An isoleucine on one of the target's strands sits where two binder helices come down together, within a largely hydrophobic sheet surface. The target is a putative regulatory, ligand-binding protein from Geoglobus, and the binder is a 63-residue helical minibinder. All structures and binding effects here are computed, and none has been measured at the bench.

Target sequence: MVRFIGMEGIGTKYELETASGDKIAVIFLLNKRVQLYIQEKSCGKPCSVELTDSEAKRLATVLSGAPVEKEKESIEVDFMGIPDLTVAMHTYTVGKNLAGKTIEELAIRKRTGVNIVAVSRKGHTIISPPPHFIFEEGDMIVVIGDKDQIKKFEEEILGI

Starting binder: GPGDLTPAFRYYLERLKEIEEEGDAEALDEMEEAVRESADEMTPQEVFALLFLIRMIKAEIRN

Structure prediction before any mutation:
């Protein structure tokens, strides 16, 4: 389970709880430094390290299982292939308000213009889910939309 | 808007759906190269989404 937390004046925090109950947090600081925190369930305080942007990208490549080629060029090209790395990935976790409803029932595309391009459930990704697809709590959805459409989706469909 | 997904994105998304159903890991390597070569035919958001999804499917097939 991954949560995204904005921290004003500091950066963005991502949190993960492992199956064993351990916690991992990644903080992307405004100065492009990355802090990694690991808290084992039985420990009182987390251990932490700070990574440069380059080190964080290299660690991500290793964790994904991708081969490491040329450190600087290959890592950026392998991930994005895009000169501007500020493009946001729009993902959301389905909560109780969407659980049990279908894409068609919610009329997401017609109401907001947003396209749901994938849903991930328990390690299985469904590409282009059909209109009768029924959401479950905990589903991760991947969407495409412009800024106004995403804002409308968040407010009218997700209630956030 | 996204109601007007590019033809290239729709093509690759359909190919990705077929590959996921078949479990063909080698086809994912070929698709990643094709997506990068065709990046100027799609929006940056579309390219990023395809590369992200390709990685997710690769990981799923491996397990």
């Amino acid at each position: 389970m991954v949560r995204f937390i904005g921290m004003e004046g500091i950066g963005t925090k991502y949190e993960l709880e492992t199956a064993s109950g351990d916690k991992i947090a990644v903080i992307f600081l405004l100065n492009k430094r990355v802090q990694l925190y690991i808290q084992e369930k039985s420990c009182g305080k987390p251990c932490s390290v700070e990574l440069t942007d380059s080190e964080a990208k290299r660690l991500a490549t290793v964790l994904s299982g991708a081969p490491v080629e040329k450190e600087k060029e290959s890592i950026e090209v392998d991930f994005m292939g895009i000169p501007d790395l500020t493009v946001a990935m729009h993902t959301y976790t389905v909560g109780k308000n969407l659980a049990g409803k279908t894409i068609e029932e919610l009329a997401i595309r017609k109401r907001t213009g947003v396209n749901i391009v994938a849903v991930s459930r328990k390690g299985h990704t469904i590409i282009s889910p059909p209109p009768h697809f029924i959401f479950e709590e905990g589903d991760m959805i991947v969407v495409i939309g412009d800024k106004d459409q995403i804002k409308k989706f968040e407010e009218e469909i997700l209630g956030i | 808007g996204p109601g007007d997904l590019t033809p290239a994105f729709r093509y690759y998304l359909e190919r990705l759906k077929e590959i996921e159903e078949e479990g063909d890991a080698e086809a994912l390597d070929e698709m990643e190269e094709a997506v990068r070569e065709s990046a100027d035919e799609m929006t940056p958001q579309e390219v990023f989404a395809l590369l992200f999804l390709i990685r997710m499917i690769k990981a799923e097939i491996r397990n």

That isoleucine is I127, covered by binder L13, L16 and K17 from helix 1 and L53 from helix 3. Helix 3 also lays F48 and F52 against target M89, while its Q45 and E60 hydrogen-bond to the target backbone. Every mutation below is in the binder, and each mutant is compared with the baseline, the best design so far.

The first mutant combines L51F and M56L in helix 3, where L51 rests on target M80 and M56 on target M140. The prediction is essentially unchanged, so neither is kept. F51 finds no steady partner and L56 only grazes target S120, T125 and M140, which suggests that the original contacts contribute little.

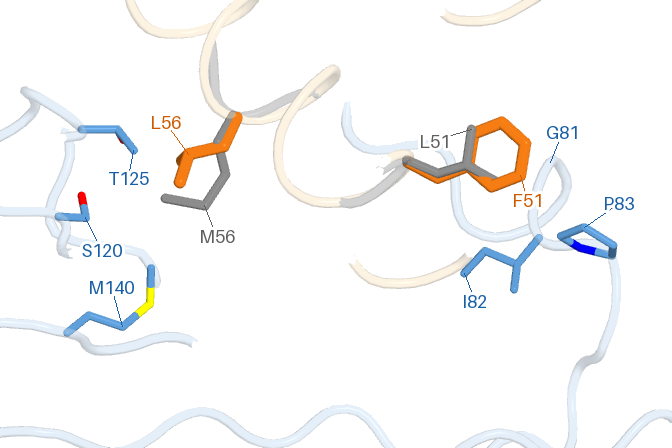
L51F and M56L with target I82, S120, T125 and M140, showing old side chains in gray, new ones in orange and target residues in blue. These views use one predicted model apiece and draw its polar contacts as dashes; the description keeps to bonds found in a majority of the models.

L13M alters a helix 1 leucine lying against target V117 and I127. This mutant comes out behind in the prediction. Methionine keeps both partners, and binder Q45 adds target V87, so the contacts do not explain the loss. Possibly the branched, less flexible leucine fits better.

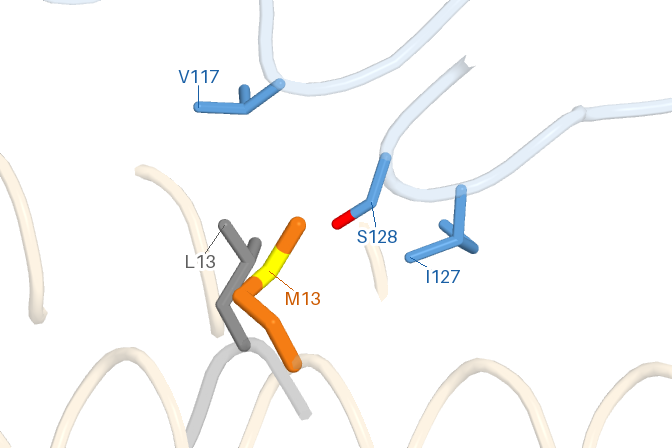
L13M beside target V117, I127 and S128.

L53I moves the branch point of a helix 3 side chain that sits on target A118 and I127. The modelled interface holds level, and the baseline stays. Isoleucine meets the same residues. Elsewhere, binder D4 gains a salt bridge to target R109 and binder F52 reaches target V142, while binder L16 leaves target I127, changes that may offset one another.

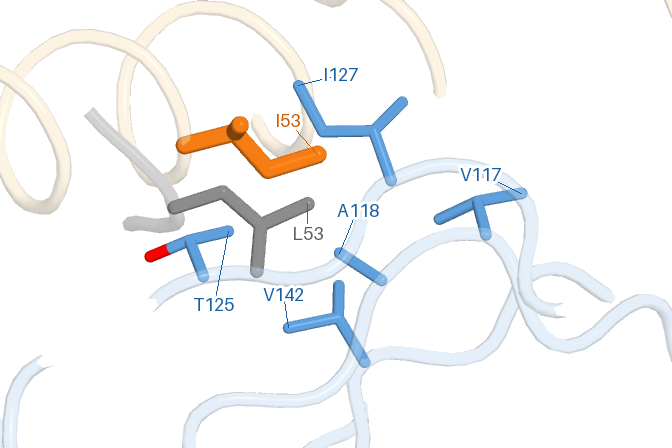
L53I among target V117, A118, T125, I127 and V142.

E60Q neutralizes the helix 3 glutamate that lies along target G123, H124 and T125 and hydrogen-bonds to both the backbone and side chain of T125. It comes out about even in the prediction and is set aside. Glutamine keeps the side-chain bond but loses the backbone one, and binder M56 picks up target T125. The charge itself seems dispensable here.

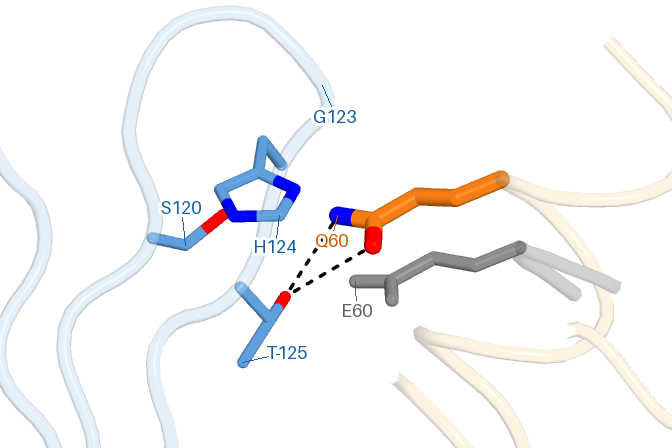
E60Q with target S120, G123, H124 and T125.

E20Q makes the same substitution in helix 1, at a glutamate that only brushes target T125. The modelled interface improves, and this becomes the baseline. Q20 hydrogen-bonds to the backbone of target T125, and binder P44 gains contact with target V87. A likely reason is that an amide can donate a hydrogen bond to a backbone carbonyl, which a carboxylate cannot.

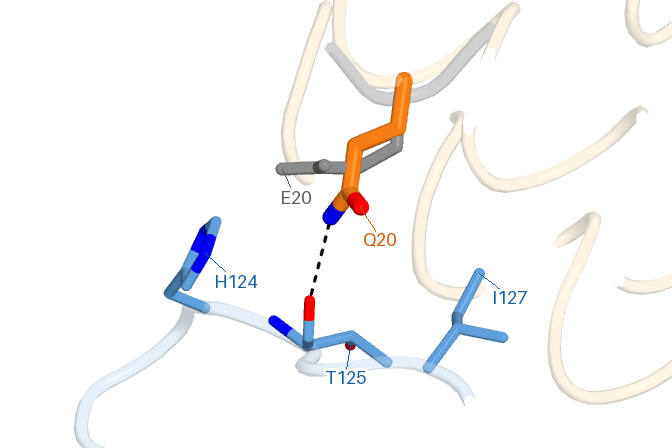
E20Q near target H124, T125 and I127.

K17L, R36K and F52V change one residue in each helix. K17 lies on target I127, R36 forms a salt bridge with target E40, and F52 covers target M89 and M140. The mutant falls far behind in the prediction. It cannot be placed reliably on the target, so there are no new contacts to read. Shrinking the phenylalanine could leave a hydrophobic gap, but the blame cannot be assigned to any one mutation.

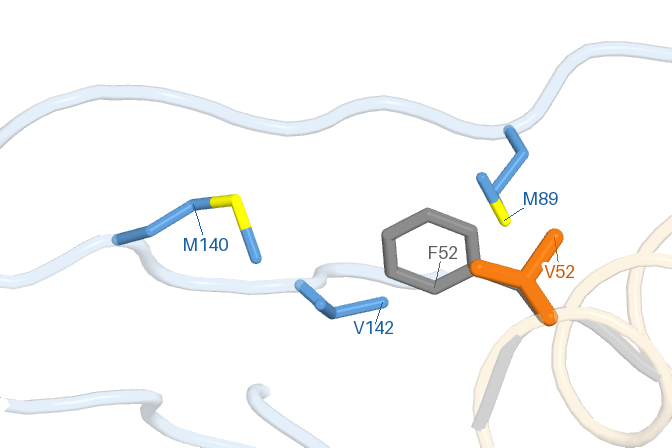
F52V laid onto the baseline's pose, with target M89, M140 and V142.

R36N with F48Y replaces the arginine paired with target E40 and a helix 3 phenylalanine that now only skims target V87 and M89. The prediction hardly moves, and neither is kept. The binder shifts, Y48 settles against target V87 and A88, and N36 has no lasting contact. The new packing may make up for the lost salt bridge.

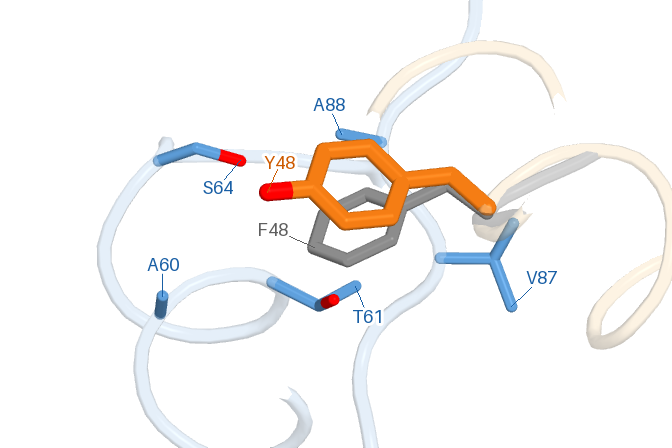
F48Y with target A60, T61, S64, V87 and A88.

R36Y with F48N starts from the same salt bridge to target E40 and the same light contact with target V87 and M89. This pair comes out ahead in the prediction and is carried forward. In a shifted pose, N48 fits against target A66 and M89, while Y36 just reaches target R58. A smaller residue at 48 may let the binder seat better, though the two mutations cannot be separated.

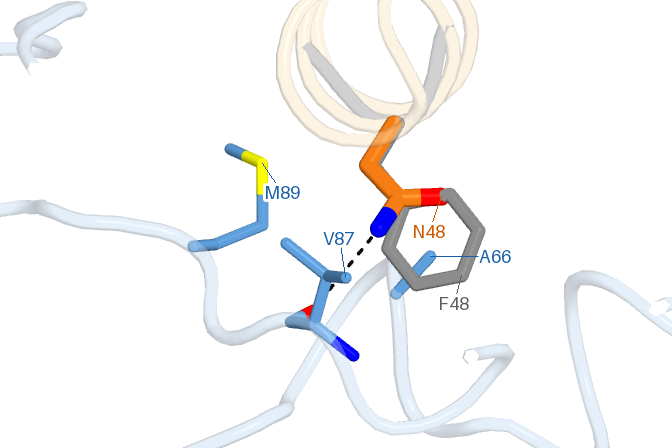
F48N beside target A66, V87 and M89.

Y36M swaps out that helix 2 tyrosine, with its glancing contact to target R58. The modelled interface is neither better nor worse, so tyrosine stays. The binder moves again, with M36 against target P83 and binder N48 off target M89. Position 36 apparently does not require an aromatic ring.

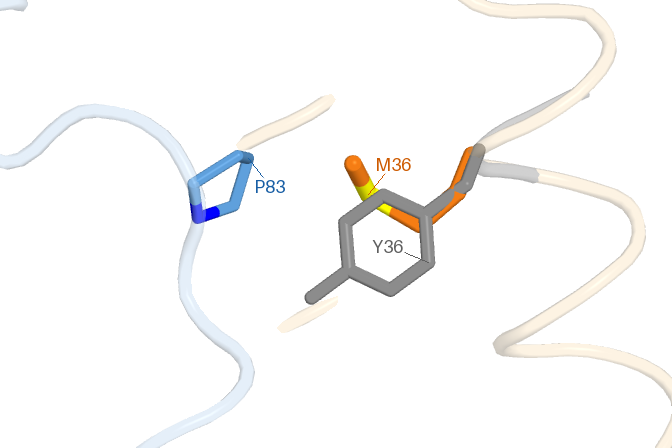
Y36M next to target P83.

L53I, M56L and I57V reshape the hydrophobic face of helix 3. Beforehand, L53 touches target A118 and I127, M56 touches target M140, and I57 touches target I127. The modelled interface improves, and all three join the baseline. I53 and L56 keep their partners, while V57 moves onto target T125. Binder E60 gains a hydrogen bond to target H124 and gives up packing against target G123 and T125. L53I alone and M56L alongside L51F were neutral on an earlier baseline, so the gain could reflect I57V, the combination or the changed background.

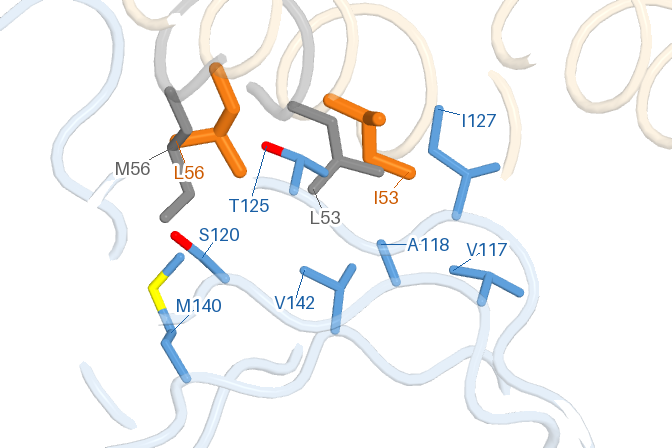
L53I and M56L with target A118, T125, I127 and M140.

D4E, Q20A and E32R come next. D4, in the N-terminal loop, grazes target G113 and N115, Q20 bonds to the backbone of target T125, and E32 in helix 2 has no stable contact. Together they come out behind in the prediction. The pose shifts, E4 and R32 engage nothing steadily, and A20 only brushes target I127, although binder E60 regains target G123. Losing the Q20 hydrogen bond is the likeliest cause, consistent with E20Q, but it is not isolated here.

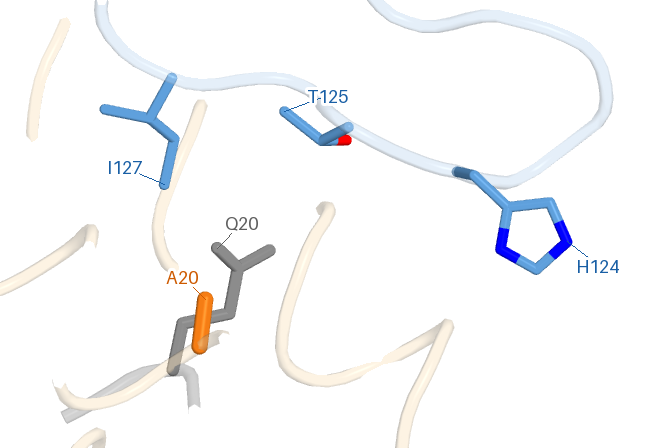
Q20A near target H124, T125 and I127.

P44N and F52W alter a helix 3 proline that now has no steady partner and the phenylalanine seated on target M89, M140 and V142. The modelled interface deteriorates. N44 skims target A88, and W52 keeps target M89 and V142 but trades M140 for M80. As the binder shifts, its L13 and L16 leave target I127 and its A49 leaves target I144. The bulky indole may be levering the helices out of place, though removing the proline could also matter.

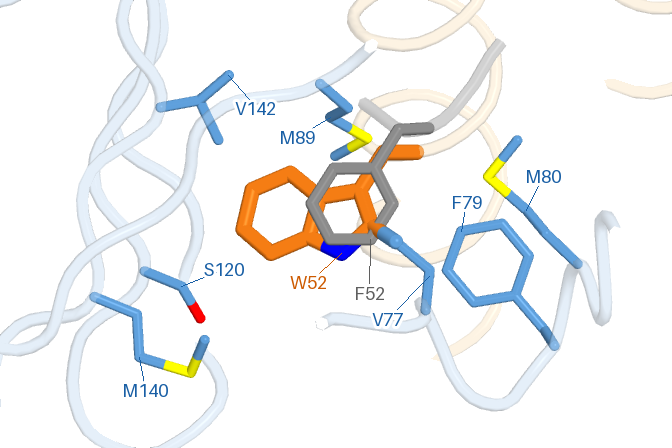
F52W among target M80, M89, M140 and V142.

K58R and A59E change helix 3 positions that make no consistent contact with the target. The prediction is a draw, and the baseline stands. Neither new side chain finds a partner, which probably explains the tolerance, although binder N48 picks up target I82.

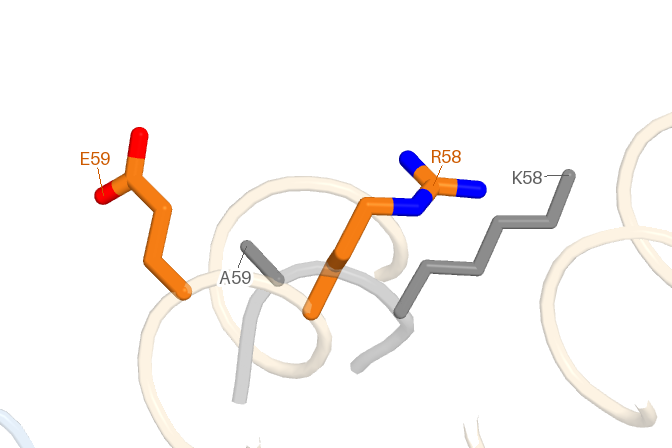
K58R and A59E, with no target residue close enough to draw.

G1S and E30R replace the N-terminal glycine, which lightly touches target R109, and a helix 2 glutamate with no steady contact. The modelled interface fares about the same, so both are dropped. The pose shifts, but neither new residue holds on to the target.

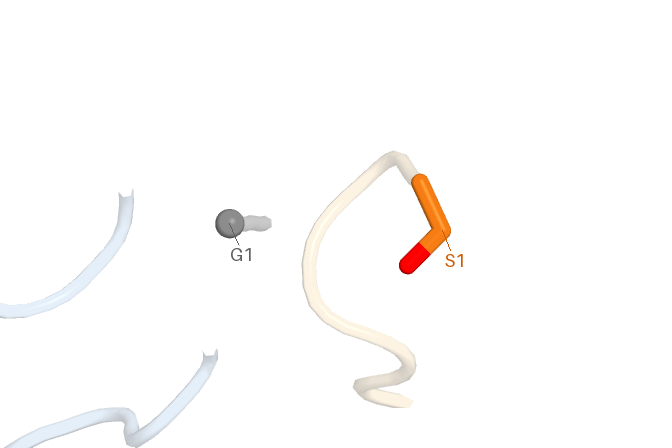
G1S from the G1S and E30R mutant, with no target residue in drawing range.

G1S is then paired with P2A, whose proline also grazes target R109. This mutant comes out level in the prediction and is not adopted. Both positions lose their faint contact, suggesting that it is worth little.

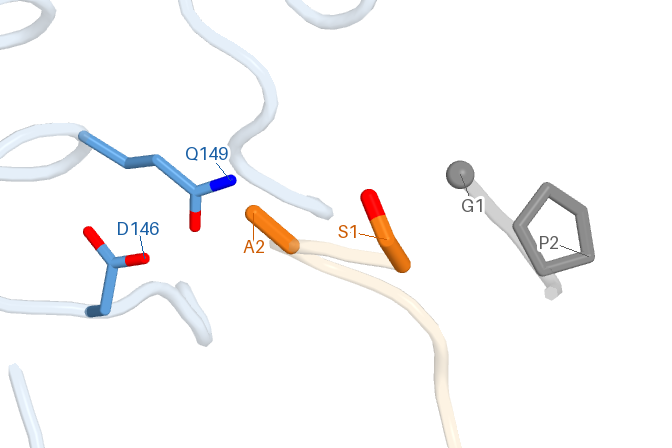
G1S and P2A with target D146 and Q149.

G1S alone isolates the glycine near target R109. The prediction shows no real change, and glycine stays. Serine again has no stable partner, as might be expected at a flexible chain end.

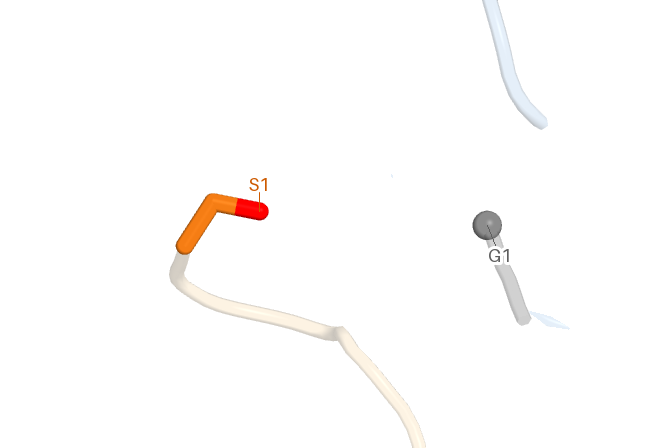
G1S alone, with no target residue near enough to show.

E60N shortens and neutralizes the glutamate that now lies against target H124 and hydrogen-bonds to it and to the target T125 backbone. With this change the modelled interface deteriorates. N60 touches target G123 and H124 and bonds to the backbones of target G123 and T125 and to the T125 side chain, but loses the H124 bond. Since E60Q was tolerated on an earlier baseline, reach may matter more than charge.

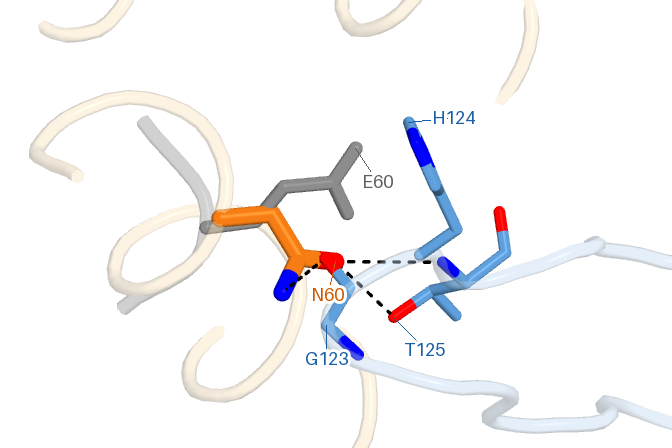
E60N with target G123, H124 and T125.

The best design overall carries E20Q, R36Y, F48N, L53I, M56L and I57V. It comes out far ahead of the starting binder in the prediction, with a confidently modelled interface.

Final binder: GPGDLTPAFRYYLERLKEIQEEGDAEALDEMEEAVYESADEMTPQEVNALLFIIRLVKAEIRN

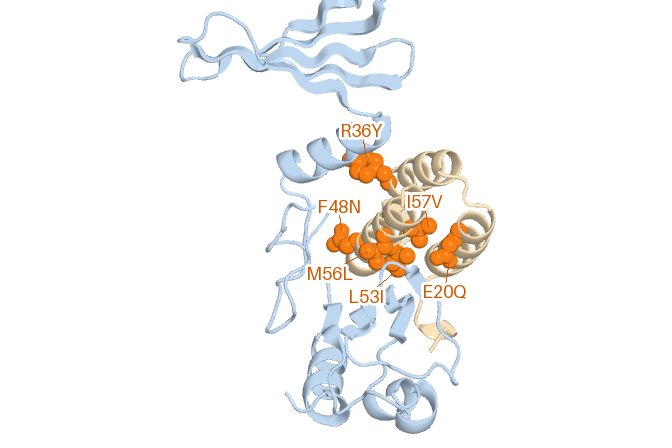
The whole final complex, with the target in pale blue, the binder in pale orange and side chains that differ from the start as orange spheres.

For this target, the predictions favor closely fitted hydrophobic side chains across the sheet. Binder L5, F9 and A49 cover target I144, binder F9 and L13 cover target V117, and binder L13, L16, K17 and I53 surround target I127. Leucine is preferred to methionine at 13. Phenylalanine at 52 suits target M89, M140 and V142, and the branched binder set I53, L56 and V57 is favored as a group. Binder position 48 need not be aromatic, since asparagine does well there alongside Y36.

Around that core, the predictions favor long polar side chains that reach the target backbone: binder Q20 and E60 at target T125, with E60 also bonding to target H124, and binder Q45 at target G145. They argue against shortening position 60 and, on evidence from combined mutations only, against trimming Q20 or making F52 smaller or larger. The substitutions tried at binder positions 1, 2, 30, 58 and 59 offer no predicted gain in binding.